The target is a DUF4279 domain-containing protein from Pseudomonadota: MYPFRFEVSLRVFSKSVEPTEIAAQLGLAPKWKHKIGEQRTTPKGDPLDGVYDSSYCSFSLIRLGEEELHEMLSRTADELFPHKDLFCRIRAEGGRTEFFVGWYSTGNSGDELSCSLLGKLGELQIDLALDVYGE

The starting binder is a nanobody: EVKLVESGGGLVQPGGSLRLSCAASGFILRLSRMGWYRQTPGKQRDLVADIISRDWISYGDSVKGRFTISRDNTKNTVYLQMNSLKPEDTAVYYCARFNDIVDPGDEYWGQGTQVTVSS

In silico complex, binder last:
């Protein structure tokens, strides 16, 4: 028995590819973005001194129906596969792409991440980051 | 409830060192977007260092090579080691946690700790 709530974002860190190009290629609207040379700001938009030294964008991923975490990750990996060259380029140039999972539970919880799923993530060069919360 | 408590500030001579700590509490167990920011009176807060994921760290240009951010996950504490301090480093130093996964984005700030670099 593994009841838990989860949220998944795709996070992309790049020194060379601009957030607008990433968003356009993926066909996704970023929740948060900045590019190298822009004024730094807080998440709420308040100005900070200085400029960003890299590009970043975050995309909230939509859970379809009642899919479990492993199903959502597998479906999203399949949808992202046409963009494999983008993710490989980002990693090769010193960037990073990750699925960032907020995992919220109140006790014993779990999911199975099959070798097939993990293989898809490896081929795409996408990390899996789990931020696990418990009570 | 997320709570951030800074400590370790004080008066130090130029060339000296200080280590700041930010004790975080709440139900966040791991990979948080954490950072140190500083502010002098009348100016915007300035990035000192942040750590977003396991290995993605940024430093402000004026502190690169002198300051190091680190994290102890077992204590849910973030550190800032400040070496070769200069009078220009005098400021209130704030620990912050940014959460840009939610919409609207959340930000949490500590109360700040004063660092004064003076002979």

The site spans target strands bearing Phe13, Trp32 and Phe100, and a target loop from Arg40 to Asp49. The nanobody meets it with its framework and binding loops, CDR1 to CDR3. Numbering is sequential along each chain, not by an antibody scheme.

All structures and binding outcomes here are computed, not measured. Each round modifies the running best, and its replacements carry forward only if the prediction improves.

## Round 1

What does S32K do to the predicted strength of the complex?

Result: It strengthens it, and is kept. In CDR1, Ser32 has no steady partner, whereas the longer, positive lysine forms a salt bridge with target Asp131, the likely source of the gain.

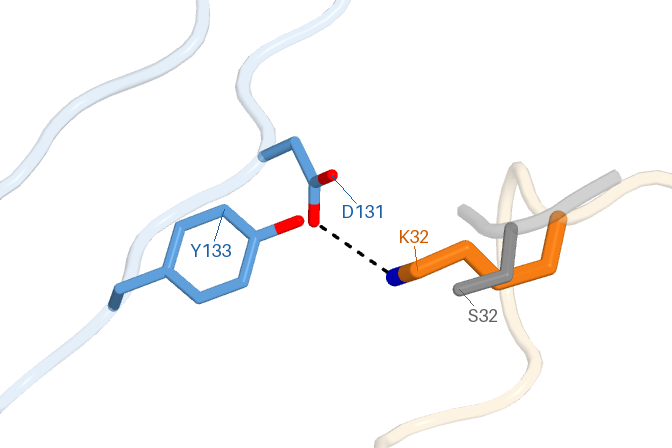
S32K beside target Asp131 and Tyr133, with the old side chain gray, the new orange and the target's residues blue. Each close-up shows one of several predicted models, with close polar atoms joined by dashes; a bond that most other predictions lack is treated as absent in the text.

## Round 2

Would D50Q+S58Y+D106G be expected to bind better or worse than the running best?

Result: Far worse, with no reliable placement on the target. In CDR2, Ser58 hydrogen-bonds to target Asp53, where tyrosine may be too bulky. Binder Asp50 and Asp106 make little contact beforehand, but their replacements could share the blame.

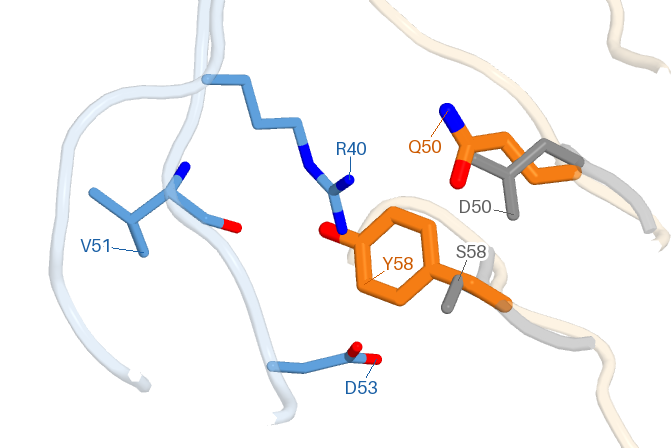
S58Y and D50Q, overlaid on the earlier pose, near target Arg40 and Asp53.

## Round 3

Is V102F a help, a hindrance, or neither for predicted binding?

Result: A large hindrance. In CDR3, Val102 only grazes target Lys31 and Trp32. The variant has no dependable modelled position, so contacts cannot explain the loss.

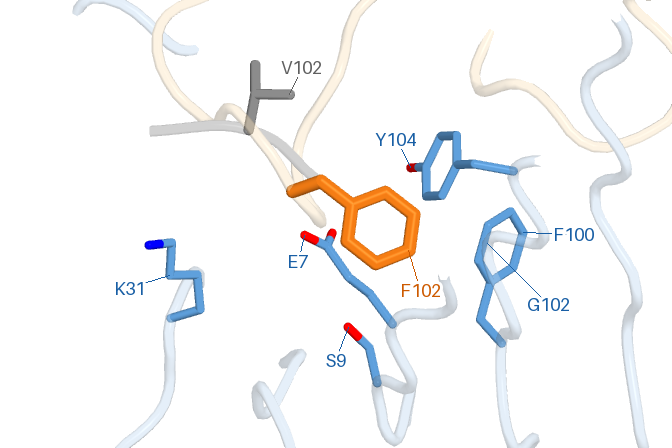
V102F near target Glu7, Lys31 and Phe100.

## Round 4

Will the target be bound less tightly after L31F+K32N+E107Q?

Result: Yes, far less tightly by prediction, and the binding geometry becomes uncertain. Neutral asparagine cannot keep the salt bridge to target Asp131. Also at stake are Leu31's packing against target Phe100 and Ala129, and Glu107's hydrogen bonds to target Thr42 and Lys44.

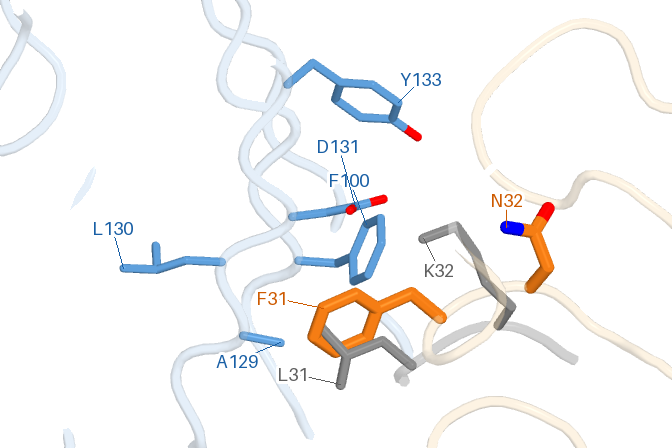
L31F and K32N near target Phe100, Ala129 and Asp131.

## Round 5

What does N99D do to the modelled strength of the complex?

Result: Nothing notable, so Asn99 stays. Amide and acid alike merely brush target Pro43, which may be why the added charge matters little.

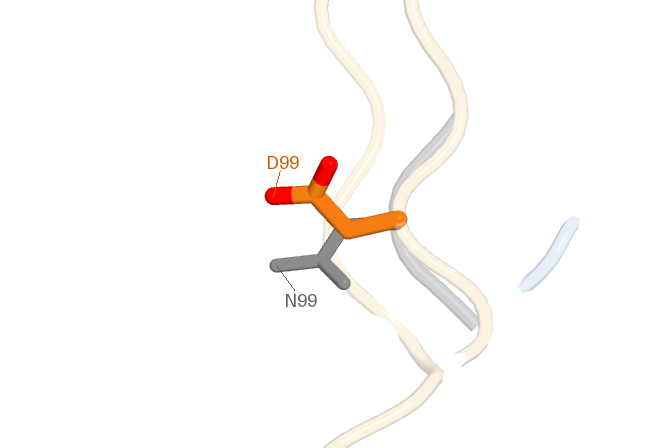
N99D, with no target residue near enough to draw.

## Round 6

Would D100K+P104L+G105W bind better or worse than the running best?

Result: Far worse in the prediction, which yields no trustworthy arrangement. Binder Asp100 lies against target Tyr56, while Pro104 and Gly105 skim target Trp32. Reversing a charge while replacing proline and glycine may reshape CDR3.

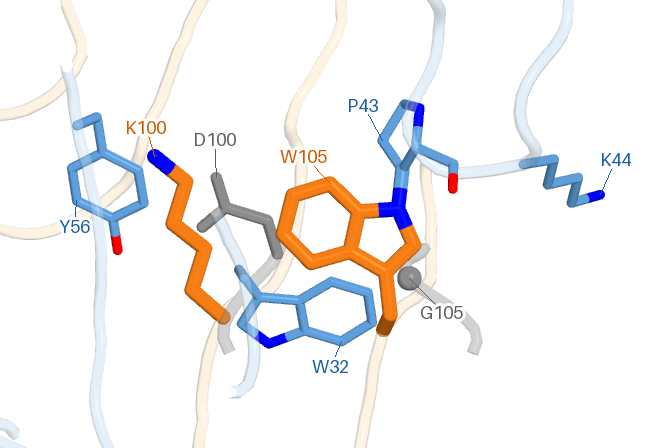
D100K and G105W near target Trp32, Pro43 and Tyr56.

## Round 7

What is your verdict on I28S+I101P+V102F: help, hindrance, or neither?

Result: A help to predicted binding, and all three are kept. Ile101 had packed against target Phe100 and made a backbone hydrogen bond to target Lys31. Now Pro101 rests on target Trp32, and Phe102 takes over the contact with target Phe100. Binder position 28 has no steady partner either way, while Trp56 gains a hydrogen bond to target Ser54.

V102F alone was harmful, so proline may set the loop in a shape that accommodates the ring, though no variant isolates this.

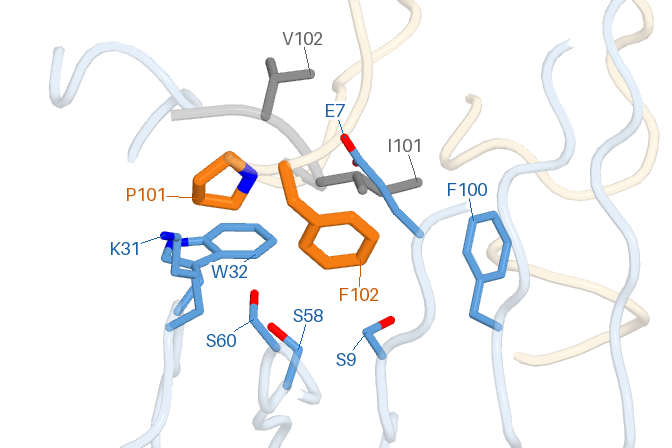
I101P and V102F near target Lys31, Trp32 and Phe100.

## Round 8

Will the target be held less tightly after E107I?

Result: Yes, predicted binding is much weaker, with no settled placement. In CDR3, Glu107 hydrogen-bonds to target Thr42 and the backbone of target Lys44. Isoleucine's side chain cannot, which apparently outweighs any relief of repulsion from target Asp46.

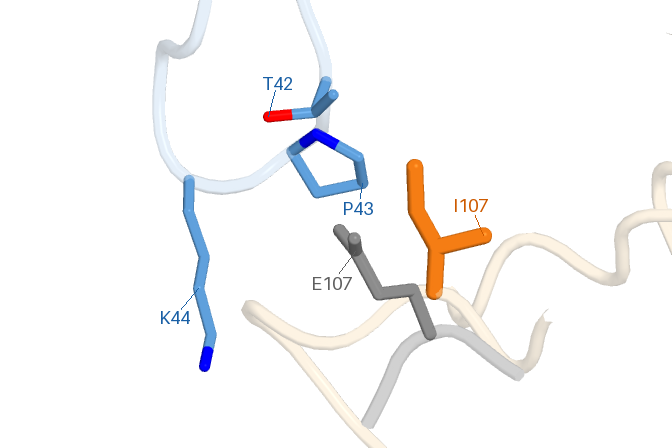
E107I beside target Thr42, Pro43 and Lys44.

## Round 9

What does W56E+D100L+P104L do to the computed strength of the complex?

Result: It weakens it greatly. In CDR2, Trp56 spreads over target Phe13, Ser14, Lys15, Ser54 and Gly95; glutamate retains only the hydrogen bond to Ser54. Binder Leu100 loses aspartate's hydrogen bond to target Tyr56, and Leu104 hardly reaches the target. Framework contacts with target Pro47 and Asp49 also go, suggesting a wider shift.

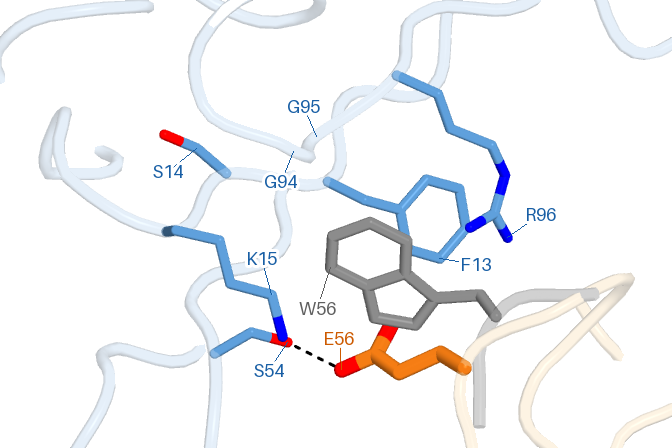
W56E near target Phe13, Lys15 and Ser54.

## Round 10

Would L31F alone be expected to bind better or worse than the running best?

Result: Worse. The ring keeps leucine's contacts with target Phe100 and Ala129, but trades target Asp131 for Leu130. Elsewhere, binder Phe98 leaves target Thr42 while Trp56 and Phe102 gain packing. These mixed changes offer no clear explanation.

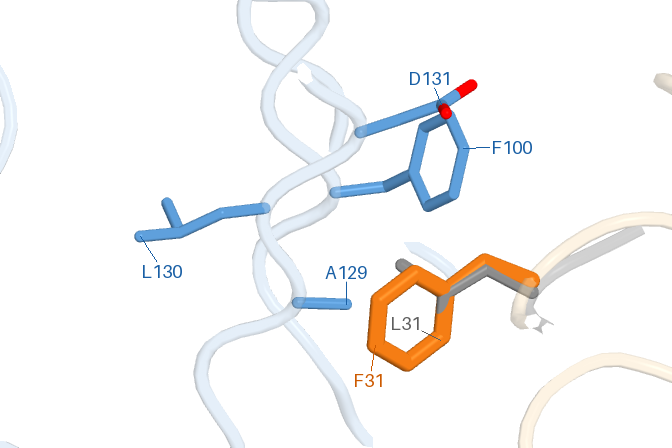
L31F beside target Phe100, Ala129, Leu130 and Asp131.

## Round 11

Does W56F+N99L+P104F help predicted binding, hinder it, or neither?

Result: It hinders it severely. Binder Phe56 preserves much of tryptophan's packing but loses target Ser14 and the hydrogen bond to target Ser54. Neither Leu99 nor Phe104 finds a steady partner. The smaller ring or an altered CDR3 could be responsible.

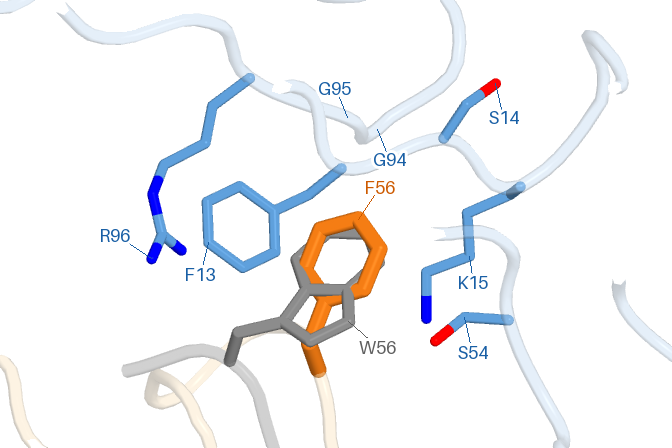
W56F near target Phe13, Ser14 and Ser54.

## Round 12

Will the target be bound less tightly after L31W+D50G+R54E?

Result: Yes, far less tightly as modelled, with no reliable orientation. In the running best, Asp50 and Arg54 form salt bridges with target Arg40 and Asp127, respectively. Neither replacement can preserve its bridge, and tryptophan may crowd target Phe100.

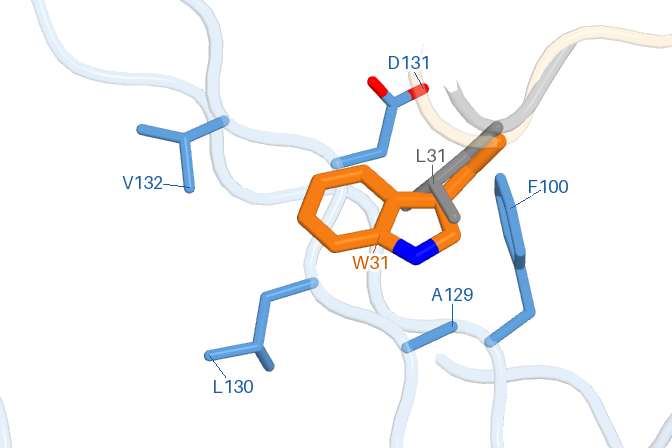
L31W, overlaid on the earlier pose, near target Phe100 and Ala129.

## Round 13

What does W56P+D100N+P101L do to predicted binding strength?

Result: It weakens it sharply, leaving the binder's position uncertain. Proline cannot supply tryptophan's broad surface against target Phe13, and the other replacements may disturb how Asp100 and Pro101 sit against target Trp32.

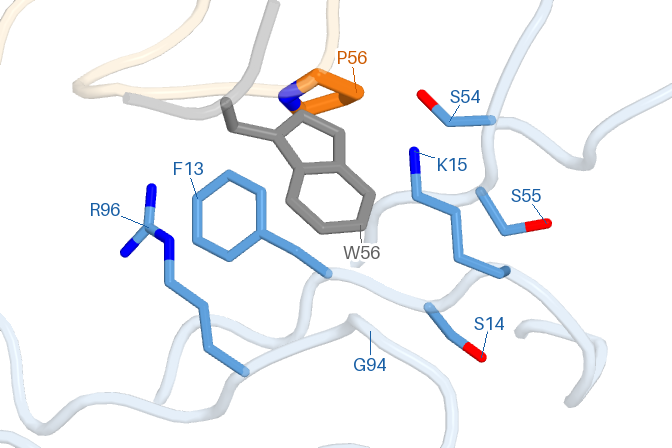
W56P near target Phe13, Lys15 and Ser54.

## Round 14

Would D106E bind better or worse than the running best?

Result: Far worse, by prediction. Binder Asp106 rests against target Lys44, whereas glutamate, equally charged but longer, has no steady contact. Binder Asp100 also loses its packing with target Trp32, so the extra length may unsettle CDR3 in this design.

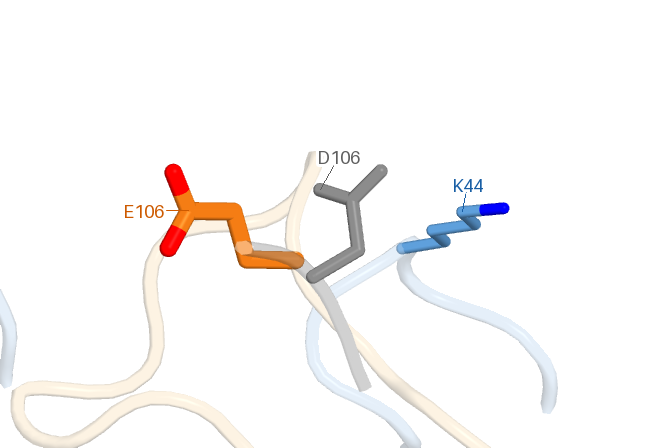
D106E with target Lys44.

## Round 15

Is R54S+S58G+D100E a help, a hindrance, or neither?

Result: A major hindrance to computed binding. Shortening the CDR2 side chains removes the salt bridge to target Asp127 and the hydrogen bond to target Asp53. Binder Glu100 still hydrogen-bonds to target Tyr56 but loses aspartate's packing. Any of these losses could contribute.

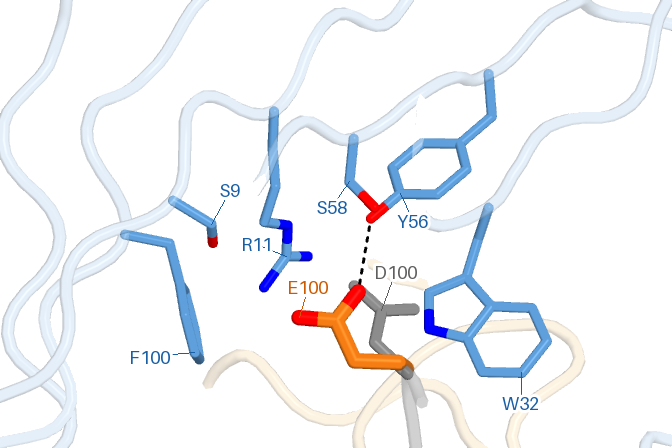
D100E near target Arg11, Trp32 and Tyr56.

## Round 16

Will the target be held less tightly after K32S+F102V+D103N?

Result: Yes, the predicted hold is much looser. Binder Ser32 gives up the salt bridge to target Asp131, and Val102 meets target Lys31 instead of Phe100. Binder position 103 has no steady contact either way, so the two reversions are the likelier causes.

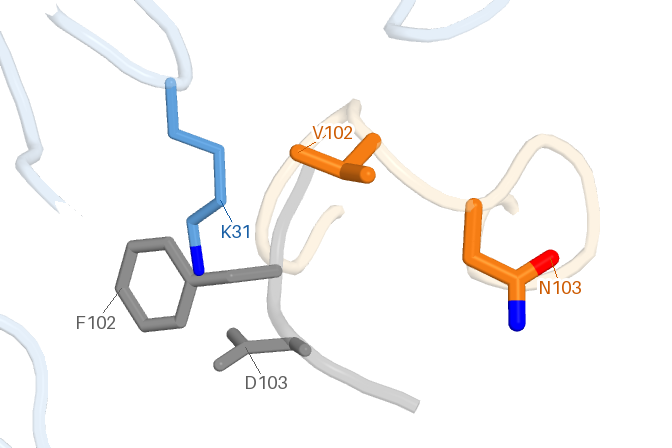
F102V and D103N near target Lys31, with the old binder overlaid on the new pose.

## Round 17

What does I52T+R54K+D100F do to the expected strength of the complex?

Result: It weakens it greatly, and no dependable structure emerges. Threonine offers target Phe13 less hydrophobic surface than Ile52, lysine may reach target Asp127 less well than Arg54, and a phenylalanine side chain cannot hydrogen-bond to target Tyr56. Their effects cannot be separated.

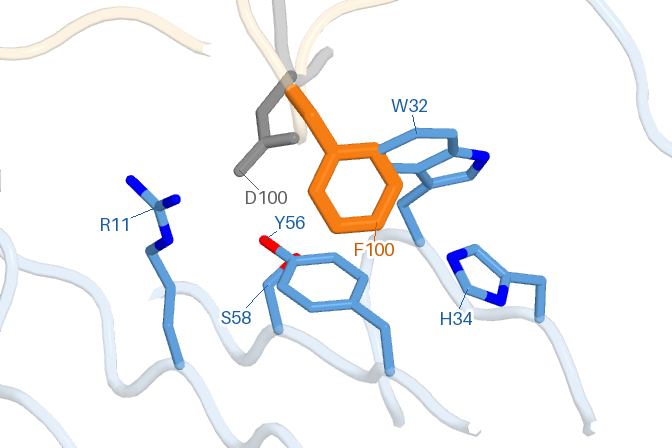
D100F, overlaid on the earlier pose, near target Trp32 and Tyr56.

## Round 18

Would L31F+R33E+D106E be predicted to bind better or worse than the running best?

Result: Better, and all three are kept. Binder Phe31 stays against target Phe100 and Ala129 and adds a backbone hydrogen bond to target Arg11. Glu33 gives up arginine's packing against target Trp32, and Glu106 leaves target Lys44 to brush Pro43. Elsewhere, Lys32 gains a hydrogen bond to target Tyr133 and Ser53 meets target Phe13, while Arg54 loses its salt bridge.

L31F and D106E each hurt alone. Replacing Arg33 may let the loops settle differently, but R33E is never tried alone, so the credit belongs to the combination.

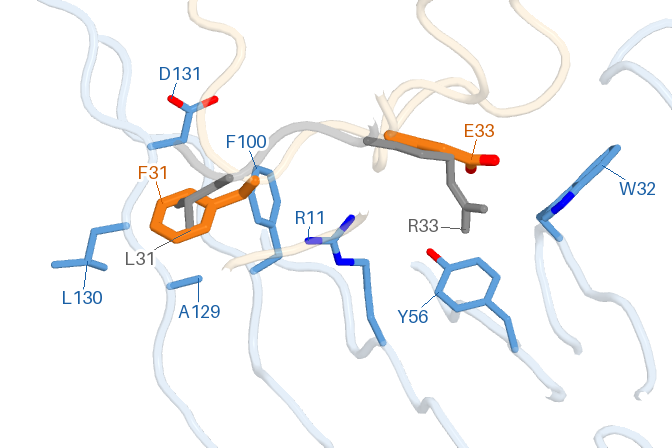
L31F and R33E near target Arg11, Trp32 and Phe100.

## What the target wants

The best design combines S32K, I28S+I101P+V102F and L31F+R33E+D106E, and is predicted to bind far better than the start: EVKLVESGGGLVQPGGSLRLSCAASGFSLRFKEMGWYRQTPGKQRDLVADIISRDWISYGDSVKGRFTISRDNTKNTVYLQMNSLKPEDTAVYYCARFNDPFDPGEEYWGQGTQVTVSS

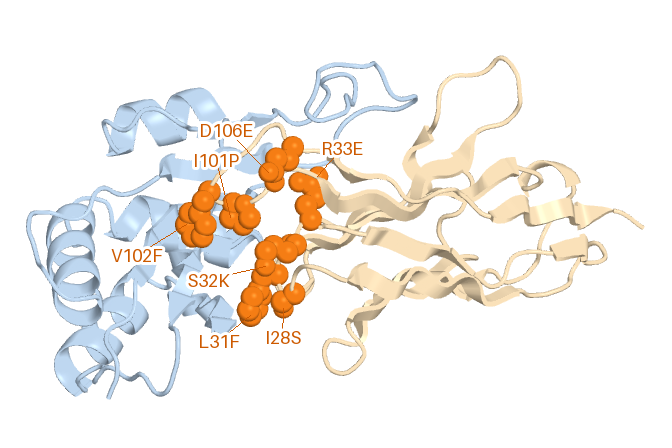
The final complex, with the target pale blue, the binder pale orange and side chains that differ from the start as orange spheres.

The predictions favor a positive side chain at binder position 32, facing target Asp131, and a hydrogen-bonding glutamate at 107, facing target Thr42 and Lys44. Single replacements support both. Evidence from combinations favors tryptophan at 56 over target Phe13, and Pro101 with Phe102 against target Phe100, joined there by Phe31. The best design also retains Asp50 opposite target Arg40 and a small, polar Ser58 opposite target Asp53.

The predictions discourage isoleucine at binder position 107, and every combination replacing Trp56, Arg54 or Asp100 fares much worse, though none isolates those positions. They also warn against adding Phe31, Phe102 or Glu106 singly: each is favored only alongside changes in its own or a neighboring loop.